Designing an antibody Fv against a Planctomycetota response regulator

Target, a response regulator from Planctomycetota: MNNILIVDDECQIREVIKFFLEKQGYRIFEASNGFKAIELCKLNEFDAVIADIYMPGMDGIKFIEELLKFSPKTKVIAISGGEQCHFFSSGLPLASAMHRGALYSLKKPINMEELLNIIKEIVVSES

Starting Fv, with heavy (H:) and light (L:) chains each numbered sequentially: VH: QVQLQQPGAELVKPGASVKLSCKASGYSFLFSNMHWVKQRPGHGLEWIGEIDLRSGFTNYNEKIQKKATLTADKSSSTAFMQLSSLTSEDSAVYYCARLNRVRRDYVWGAGTTVTVSS VL: DILLTQSPAILSVSPGERVSFSCRASQSVYLRLHWYQQRTNGSPRLLIKYVNDLMSGIPSRFSGSGSGTDFTLSINSVESEDIANYYCQQTYSSPLTFGSGTKLEIK

This is the structural model for those sequences.
Amino acid sequence: MNNILIVDDECQIREVIKFFLEKQGYRIFEASNGFKAIELCKLNEFDAVIADIYMPGMDGIKFIEELLKFSPKTKVIAISGGEQCHFFSSGLPLASAMHRGALYSLKKPINMEELLNIIKEIVVSES
Amino acid sequence: QVQLQQPGAELVKPGASVKLSCKASGYSFLFSNMHWVKQRPGHGLEWIGEIDLRSGFTNYNEKIQKKATLTADKSSSTAFMQLSSLTSEDSAVYYCARLNRVRRDYVWGAGTTVTVSS
Amino acid sequence: DILLTQSPAILSVSPGERVSFSCRASQSVYLRLHWYQQRTNGSPRLLIKYVNDLMSGIPSRFSGSGSGTDFTLSINSVESEDIANYYCQQTYSSPLTFGSGTKLEIK
Repeated sequence: MNNILIVDDECQIREVIKFFLEKQGYRIFEASNGFKAIELCKLNEFDAVIADIYMPGMDGIKFIEELLKFSPKTKVIAISGGEQCHFFSSGLPLASAMHRGALYSLKKPINMEELLNIIKEIVVSES
Repeated sequence: QVQLQQPGAELVKPGASVKLSCKASGYSFLFSNMHWVKQRPGHGLEWIGEIDLRSGFTNYNEKIQKKATLTADKSSSTAFMQLSSLTSEDSAVYYCARLNRVRRDYVWGAGTTVTVSS
Repeated sequence: DILLTQSPAILSVSPGERVSFSCRASQSVYLRLHWYQQRTNGSPRLLIKYVNDLMSGIPSRFSGSGSGTDFTLSINSVESEDIANYYCQQTYSSPLTFGSGTKLEIK
């Protein structure tokens, strides 16, 4: 039994991911921002967290950093907008979500088969 | 099972460069970082840096003189560390250690002993 | 850099005694503190990850505790095979750092 949290401010993206993963037998929780996601992570244990890096308010990098302070074993898959993942962007952190502790990153638009394969690898390692 | 193969020893002259290899067997770079650690005789462990084996992203110890360049070759499952401008203070055992981010475990190589001597 | 201070530098005990290794961080590393064993001529071996998560294959006589800045590794009944250097490591902040180590000796 595997609980997955989806953190993304775009409802349509969450709905597509949720529909796809629920068909595979996963239980899906949702948060539209990092603050709500932190609240859910304090009340629940998730086998994986799928988090958008670029969100209004608490951005995904800050969310990952805060999450892993109290739950360092939580497995995070980062979702990134392609060109905005540039390390040398002016005024942005030089480090990626991977440097902050994410397990894997995926570019939008999300390849759902790739996402599923990553989640399956995570679940296999839990047994 | 993941195993890391490192050459046992390298003898080099001062001022030269050396490229140390760390060959992984047993599968996927998907969730792996390769860390490199230096240990001089009679000293503790010093972290040099790491490389994400999938993306190639590197993170180096910024508090020491940079002598190391980390690379990886996905096709051969081999990580490399090139040490440049060697001095006697670079004589040490250099370990590679593979972190699997999902299992949260490290597998350590046996280390390569680098001796810098005229 | 986060400094990890290990004390004492040498622990000398009799077989069967309980021992504790101290590691103090110069600032909070939360739960990202790990313990390694290194026997003479051996590679470091991860014993405990994330303060108290014992690695598979490590005897149950090893345990860890602490949080924030103060951490302890314990062996509740020392055996001769435990002769080694013990290091703590933090992975909260770059650069990753190791403590100076504590050598365990058996009388």

The structures and binding effects described here are model predictions, and experiments might show something different.

Problem 1. What does L:Tyr30→Lys, in CDR-L1, do to the starting design? Solution. The swap is predicted to impair binding. The tyrosine rests against Lys69 in a target helix, whereas the lysine variant cannot be placed on the target with confidence. A likely reason is that an aromatic ring can lie along the hydrocarbon stem of Lys69, while a second lysine brings a repelling charge. The starting design stays.

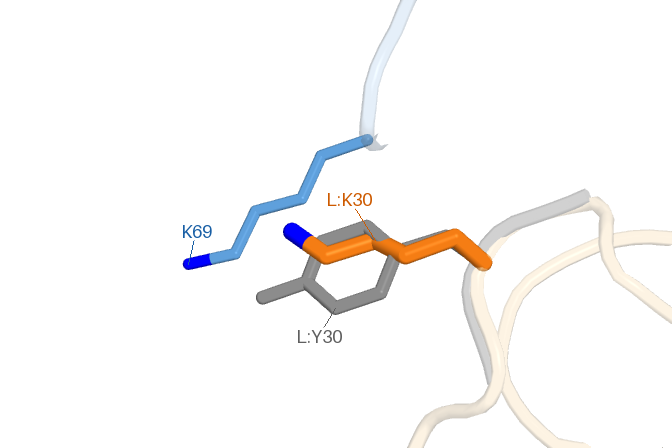
L:Tyr30→Lys near target Lys69, laid onto the earlier design's pose, with the old side chain gray, the new one orange and target residues blue. The close-ups each come from a single predicted structure, whose polar contacts are dashed; some don't hold up in repeat predictions, and the text doesn't count them.

Problem 2. How does H:Leu99→Glu, in CDR-H3, compare with the starting design? Solution. It is predicted to improve binding. Neither leucine nor glutamate touches the target steadily, so the contacts do not explain the gain. An effect on the shape or charge of this arginine-rich loop is possible. This variant becomes the best design so far.

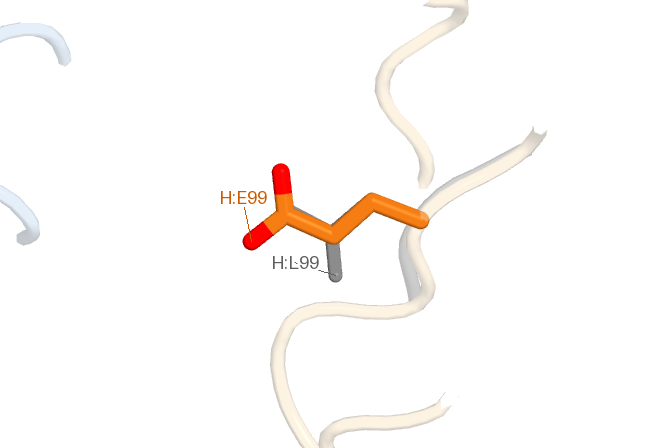
H:Leu99→Glu, with no target residue close enough to be drawn.

Problem 3. What happens when H:Arg54→Tyr and H:Phe57→Met are made together in CDR-H2? Solution. The pair is predicted to impair binding severely. In the best design so far, H:Arg54 lies against target Tyr104 and H:Phe57 against target Ala95. With both replaced, no reliable binding arrangement emerges. A rigid ring may fit beside Tyr104 less well than a flexible arginine, but the two effects cannot be separated. Both swaps are dropped.

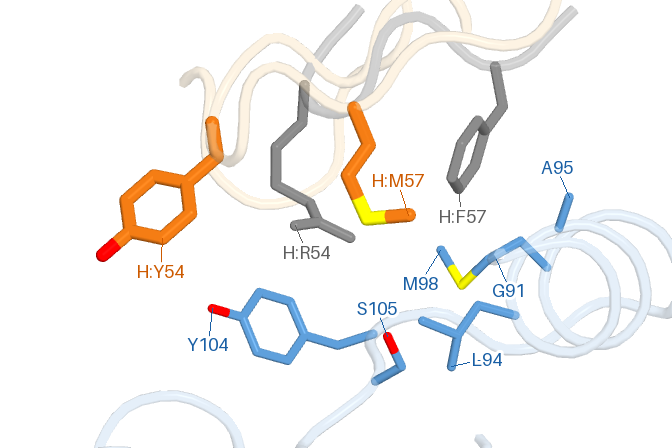
H:Arg54→Tyr and H:Phe57→Met, with target Leu94, Ala95, Met98, Tyr104 and Ser105.

Problem 4. What follows from H:Arg104→Phe in CDR-H3? Solution. Binding is predicted to improve. The arginine touches target Lys73 and hydrogen-bonds to its backbone, but also holds a positive charge close to target Lys75. Phenylalanine makes no steady contact in this variant. Elsewhere, H:Val102 gains a contact with target Leu103, and H:Leu30 loses one with target Tyr104. Relief of charge repulsion plausibly outweighs the lost hydrogen bond. The swap is carried forward.

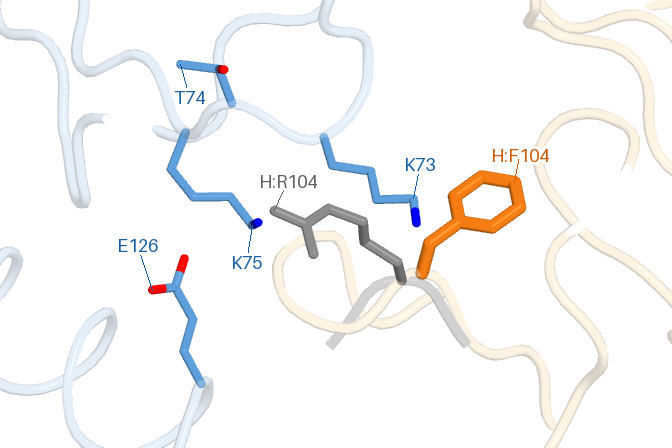
H:Arg104→Phe, with target Lys73, Thr74, Lys75 and Glu126.

Problem 5. How does the design respond to H:Arg101→Ser, also in CDR-H3? Solution. Predicted binding is greatly impaired. The arginine lies against Leu103 in a target loop and hydrogen-bonds to its backbone. With serine, the model finds no convincing placement for the antibody. Serine is probably too short to supply either interaction, and H:Arg101 is retained.

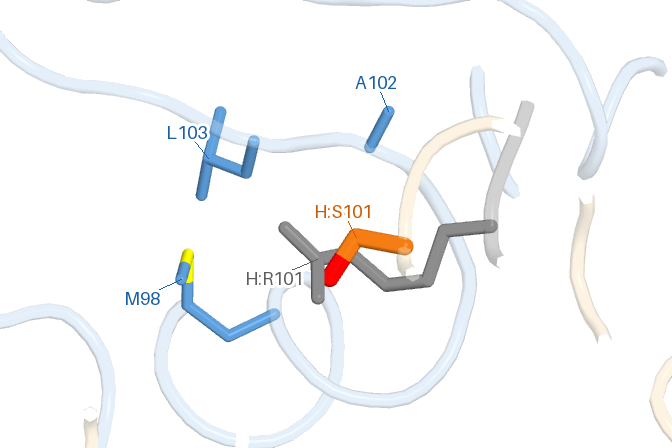
H:Arg101→Ser, with target Met98, Ala102 and Leu103.

Problem 6. What does H:Arg101→Leu do at the same position? Solution. This too is predicted to impair binding greatly. Leucine still touches target Leu103, but its side chain cannot form the backbone hydrogen bond. The antibody shifts, and H:Leu30 loses contact with target Ile118. Nonpolar contact alone seems insufficient here, which suggests that the site needs a hydrogen-bond donor with arginine's reach. The swap is discarded.

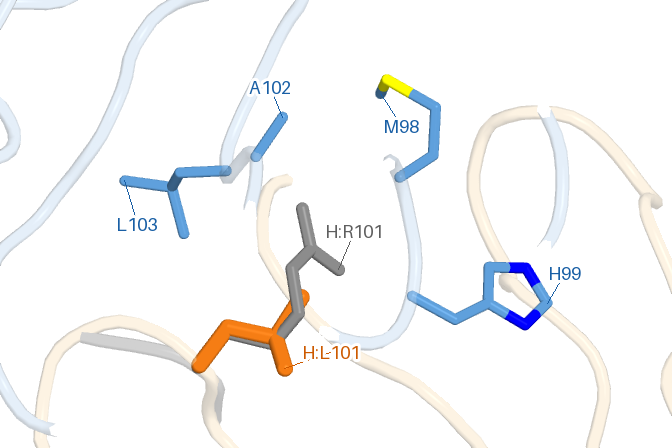
H:Arg101→Leu, with target Met98, His99, Ala102 and Leu103.

Problem 7. What is the effect of combining H:Phe57→Leu in CDR-H2 with L:Met55→Val in CDR-L2? Solution. Together they are predicted to improve binding. The phenylalanine only grazes target Leu94 and Ala95, whereas leucine settles against Ala95, Met98 and His99. Neither L:Met55 nor L:Val55 has a lasting target contact. A closer fit of the smaller, branched leucine is a reasonable explanation, although neither swap is tested alone. Both enter the best design so far.

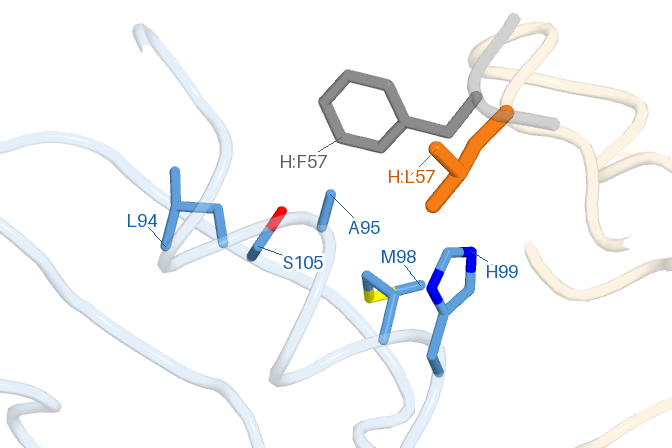
H:Phe57→Leu, with target Leu94, Ala95, Met98, His99 and Ser105.

Problem 8. How does a variant with H:Phe104→His in CDR-H3 and L:Leu31→Thr in CDR-L1 fare? Solution. The swaps are predicted to impair binding sharply. In the best design so far, H:Phe104 now lies against target Lys73 and Lys75, and histidine keeps only the Lys73 contact. L:Leu31 sits against target Pro72, which threonine hardly reaches. Both new side chains are smaller and more polar, so they probably cover this target loop less well, though either could account for most of the loss. Neither is kept.

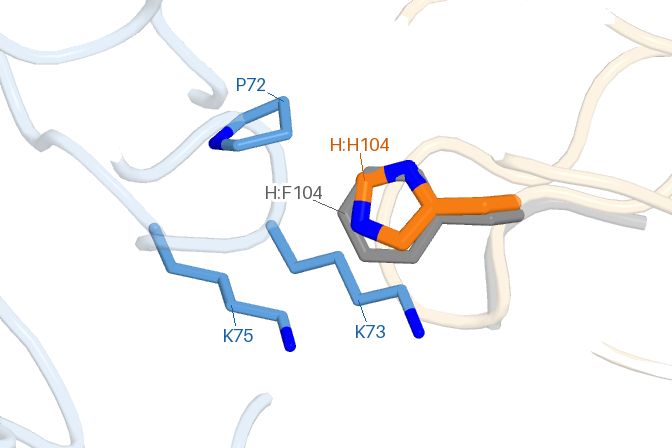
H:Phe104→His, with target Pro72, Lys73 and Lys75.

Problem 9. What comes of L:Tyr50→Ser in CDR-L2? Solution. A large impairment of binding is predicted. The tyrosine spans target Pro72 and Lys73, and without it the antibody's position becomes uncertain. Serine keeps a hydroxyl group but lacks the ring, whose broad face likely suits the proline and the lysine stem. The tyrosine stays.

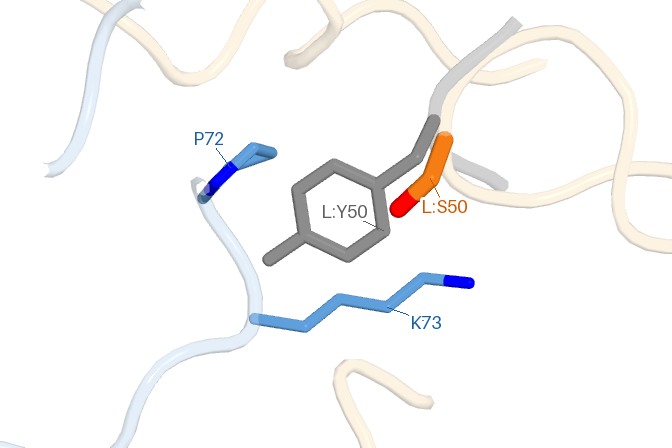
L:Tyr50→Ser, laid onto the earlier design's pose, with target Pro72 and Lys73.

Problem 10. What does H:Leu30→Arg do in CDR-H1? Solution. Predicted binding is essentially unchanged. Leucine touches target Tyr104, Ile118 and Glu121. Arginine keeps Tyr104 and forms a salt bridge with Glu121, but gives up Ile118. Contacts also disappear between H:Phe31 and target Ile122, and between H:Leu57 and target Met98. The new charge pair seems roughly to offset the lost packing, and the swap is not adopted.

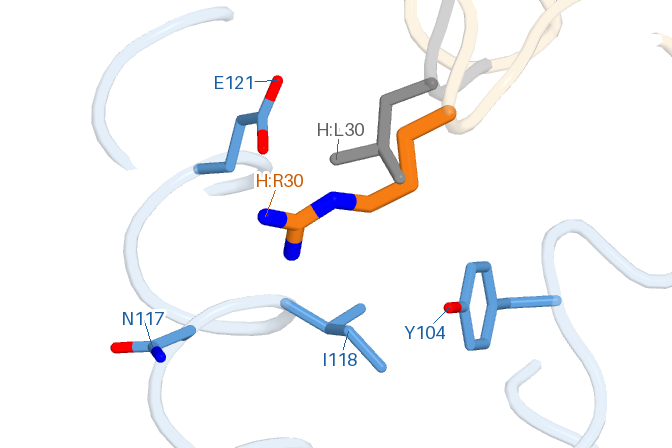
H:Leu30→Arg, with target Tyr104, Asn117, Ile118 and Glu121.

Problem 11. What is the result of H:Arg101→Trp in CDR-H3? Solution. The swap is predicted to impair binding heavily. In the best design so far, the arginine touches target Leu103 and hydrogen-bonds to the backbone of both Ala102 and Leu103. The tryptophan variant has no well-defined position on the target. Tryptophan is large and has a donor of its own, but its rigid ring presumably cannot present it as arginine's flexible chain does. Arginine remains, having outperformed small, aliphatic and aromatic replacements.

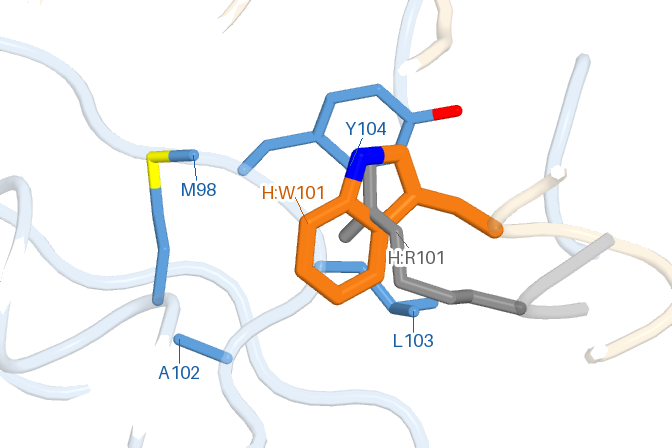
H:Arg101→Trp, with target Met98, Ala102, Leu103 and Tyr104.

Problem 12. What happens when H:Leu30→Arg is paired with L:Arg32→Asn in CDR-L1? Solution. The combination is predicted to improve binding. L:Arg32 touches target Pro72, whereas asparagine lies against target Leu68 and hydrogen-bonds to its backbone. The antibody shifts, and H:Arg30 forms its salt bridge with target Glu121 while keeping both Tyr104 and Ile118. H:Leu57 loses target Ala95 and Met98. Since H:Leu30→Arg alone makes little difference, the gain appears to need L:Arg32→Asn, by itself or in partnership. Besides adding a hydrogen bond, it may help by removing positive charge near the target's lysines. Both swaps are kept.

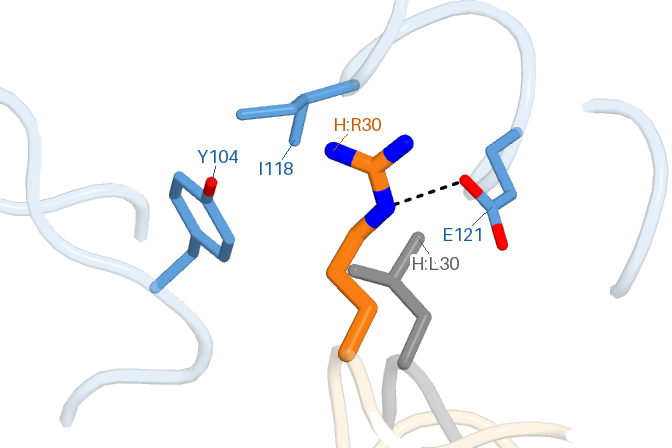
H:Leu30→Arg, with target Tyr104, Ile118 and Glu121.

Problem 13. How does H:Glu50→Val, in CDR-H2, affect the design? Solution. Valine is predicted to impair binding. The glutamate forms a salt bridge with Arg100 in a target helix. Valine makes no steady contact, and the antibody moves on the target. The charge pair probably helps hold this part of the interface in place, and the glutamate is retained.

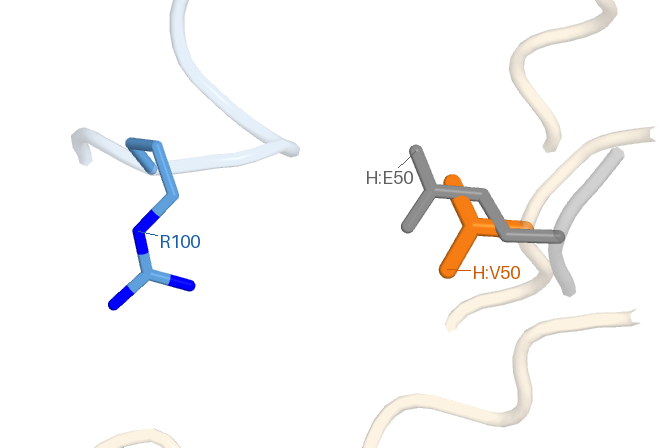
H:Glu50→Val, with target Arg100.

Problem 14. What does L:Leu96→Gly do in CDR-L3? Solution. The prediction is that it impairs binding. The antibody shifts, yet neither residue consistently touches the target, so direct contacts offer no explanation. Glycine may loosen the loop or remove support from neighboring side chains. The swap is left out.

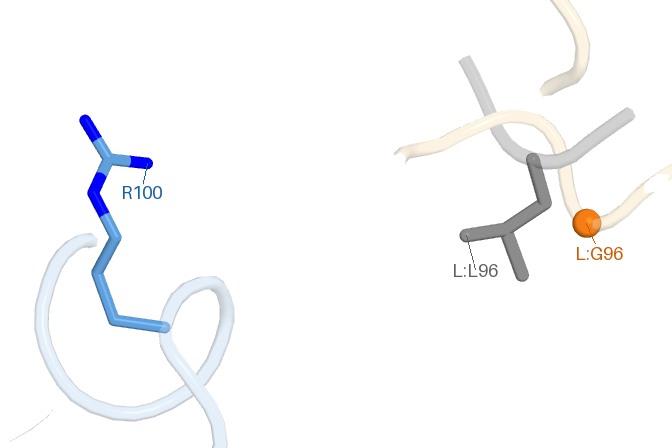
L:Leu96→Gly, with target Arg100.

The best design overall is variant 12, which carries H:Leu30→Arg, H:Phe57→Leu, H:Leu99→Glu, H:Arg104→Phe, L:Arg32→Asn and L:Met55→Val. It is predicted to bind far better than the starting design, and its interface is modelled with moderate confidence.

Final design: VH: QVQLQQPGAELVKPGASVKLSCKASGYSFRFSNMHWVKQRPGHGLEWIGEIDLRSGLTNYNEKIQKKATLTADKSSSTAFMQLSSLTSEDSAVYYCARENRVRFDYVWGAGTTVTVSS VL: DILLTQSPAILSVSPGERVSFSCRASQSVYLNLHWYQQRTNGSPRLLIKYVNDLVSGIPSRFSGSGSGTDFTLSINSVESEDIANYYCQQTYSSPLTFGSGTKLEIK

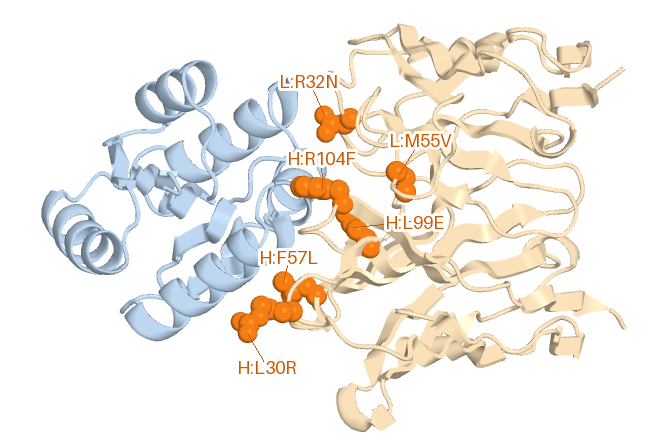
The whole final complex, with the target pale blue, the binder pale orange and side chains that differ from the start as orange spheres.

On the heavy chain, the predictions favor arginine at H:101, where a long, flexible donor reaches the backbone of target Leu103, and an acidic side chain at H:50, opposite target Arg100. H:Phe31, H:Arg54 and H:Val102 cover the surface around target Leu103 and Tyr104, though none is tested alone. H:30 accepts leucine or arginine, the latter pairing with target Glu121. Glutamate at H:99 is favored without a steady contact, and leucine at H:57 is supported only in combination with L:Val55.

Along the target stretch from Leu68 to Lys75, the predictions favor mostly uncharged side chains with ample packing surface: tyrosines at L:30 and L:50 and, on the evidence of a paired swap, leucine at L:31 with phenylalanine at H:104. L:Asn32 adds a hydrogen bond to the target backbone, L:Tyr92 touches target Leu68, and L:Asp53 pairs with target Lys73. The predictions argue against placing positive charge beside this lysine-rich stretch, trading its aromatic partners for small polar residues, replacing H:Arg101, removing the charge of H:Glu50 or cutting L:Leu96 back to glycine.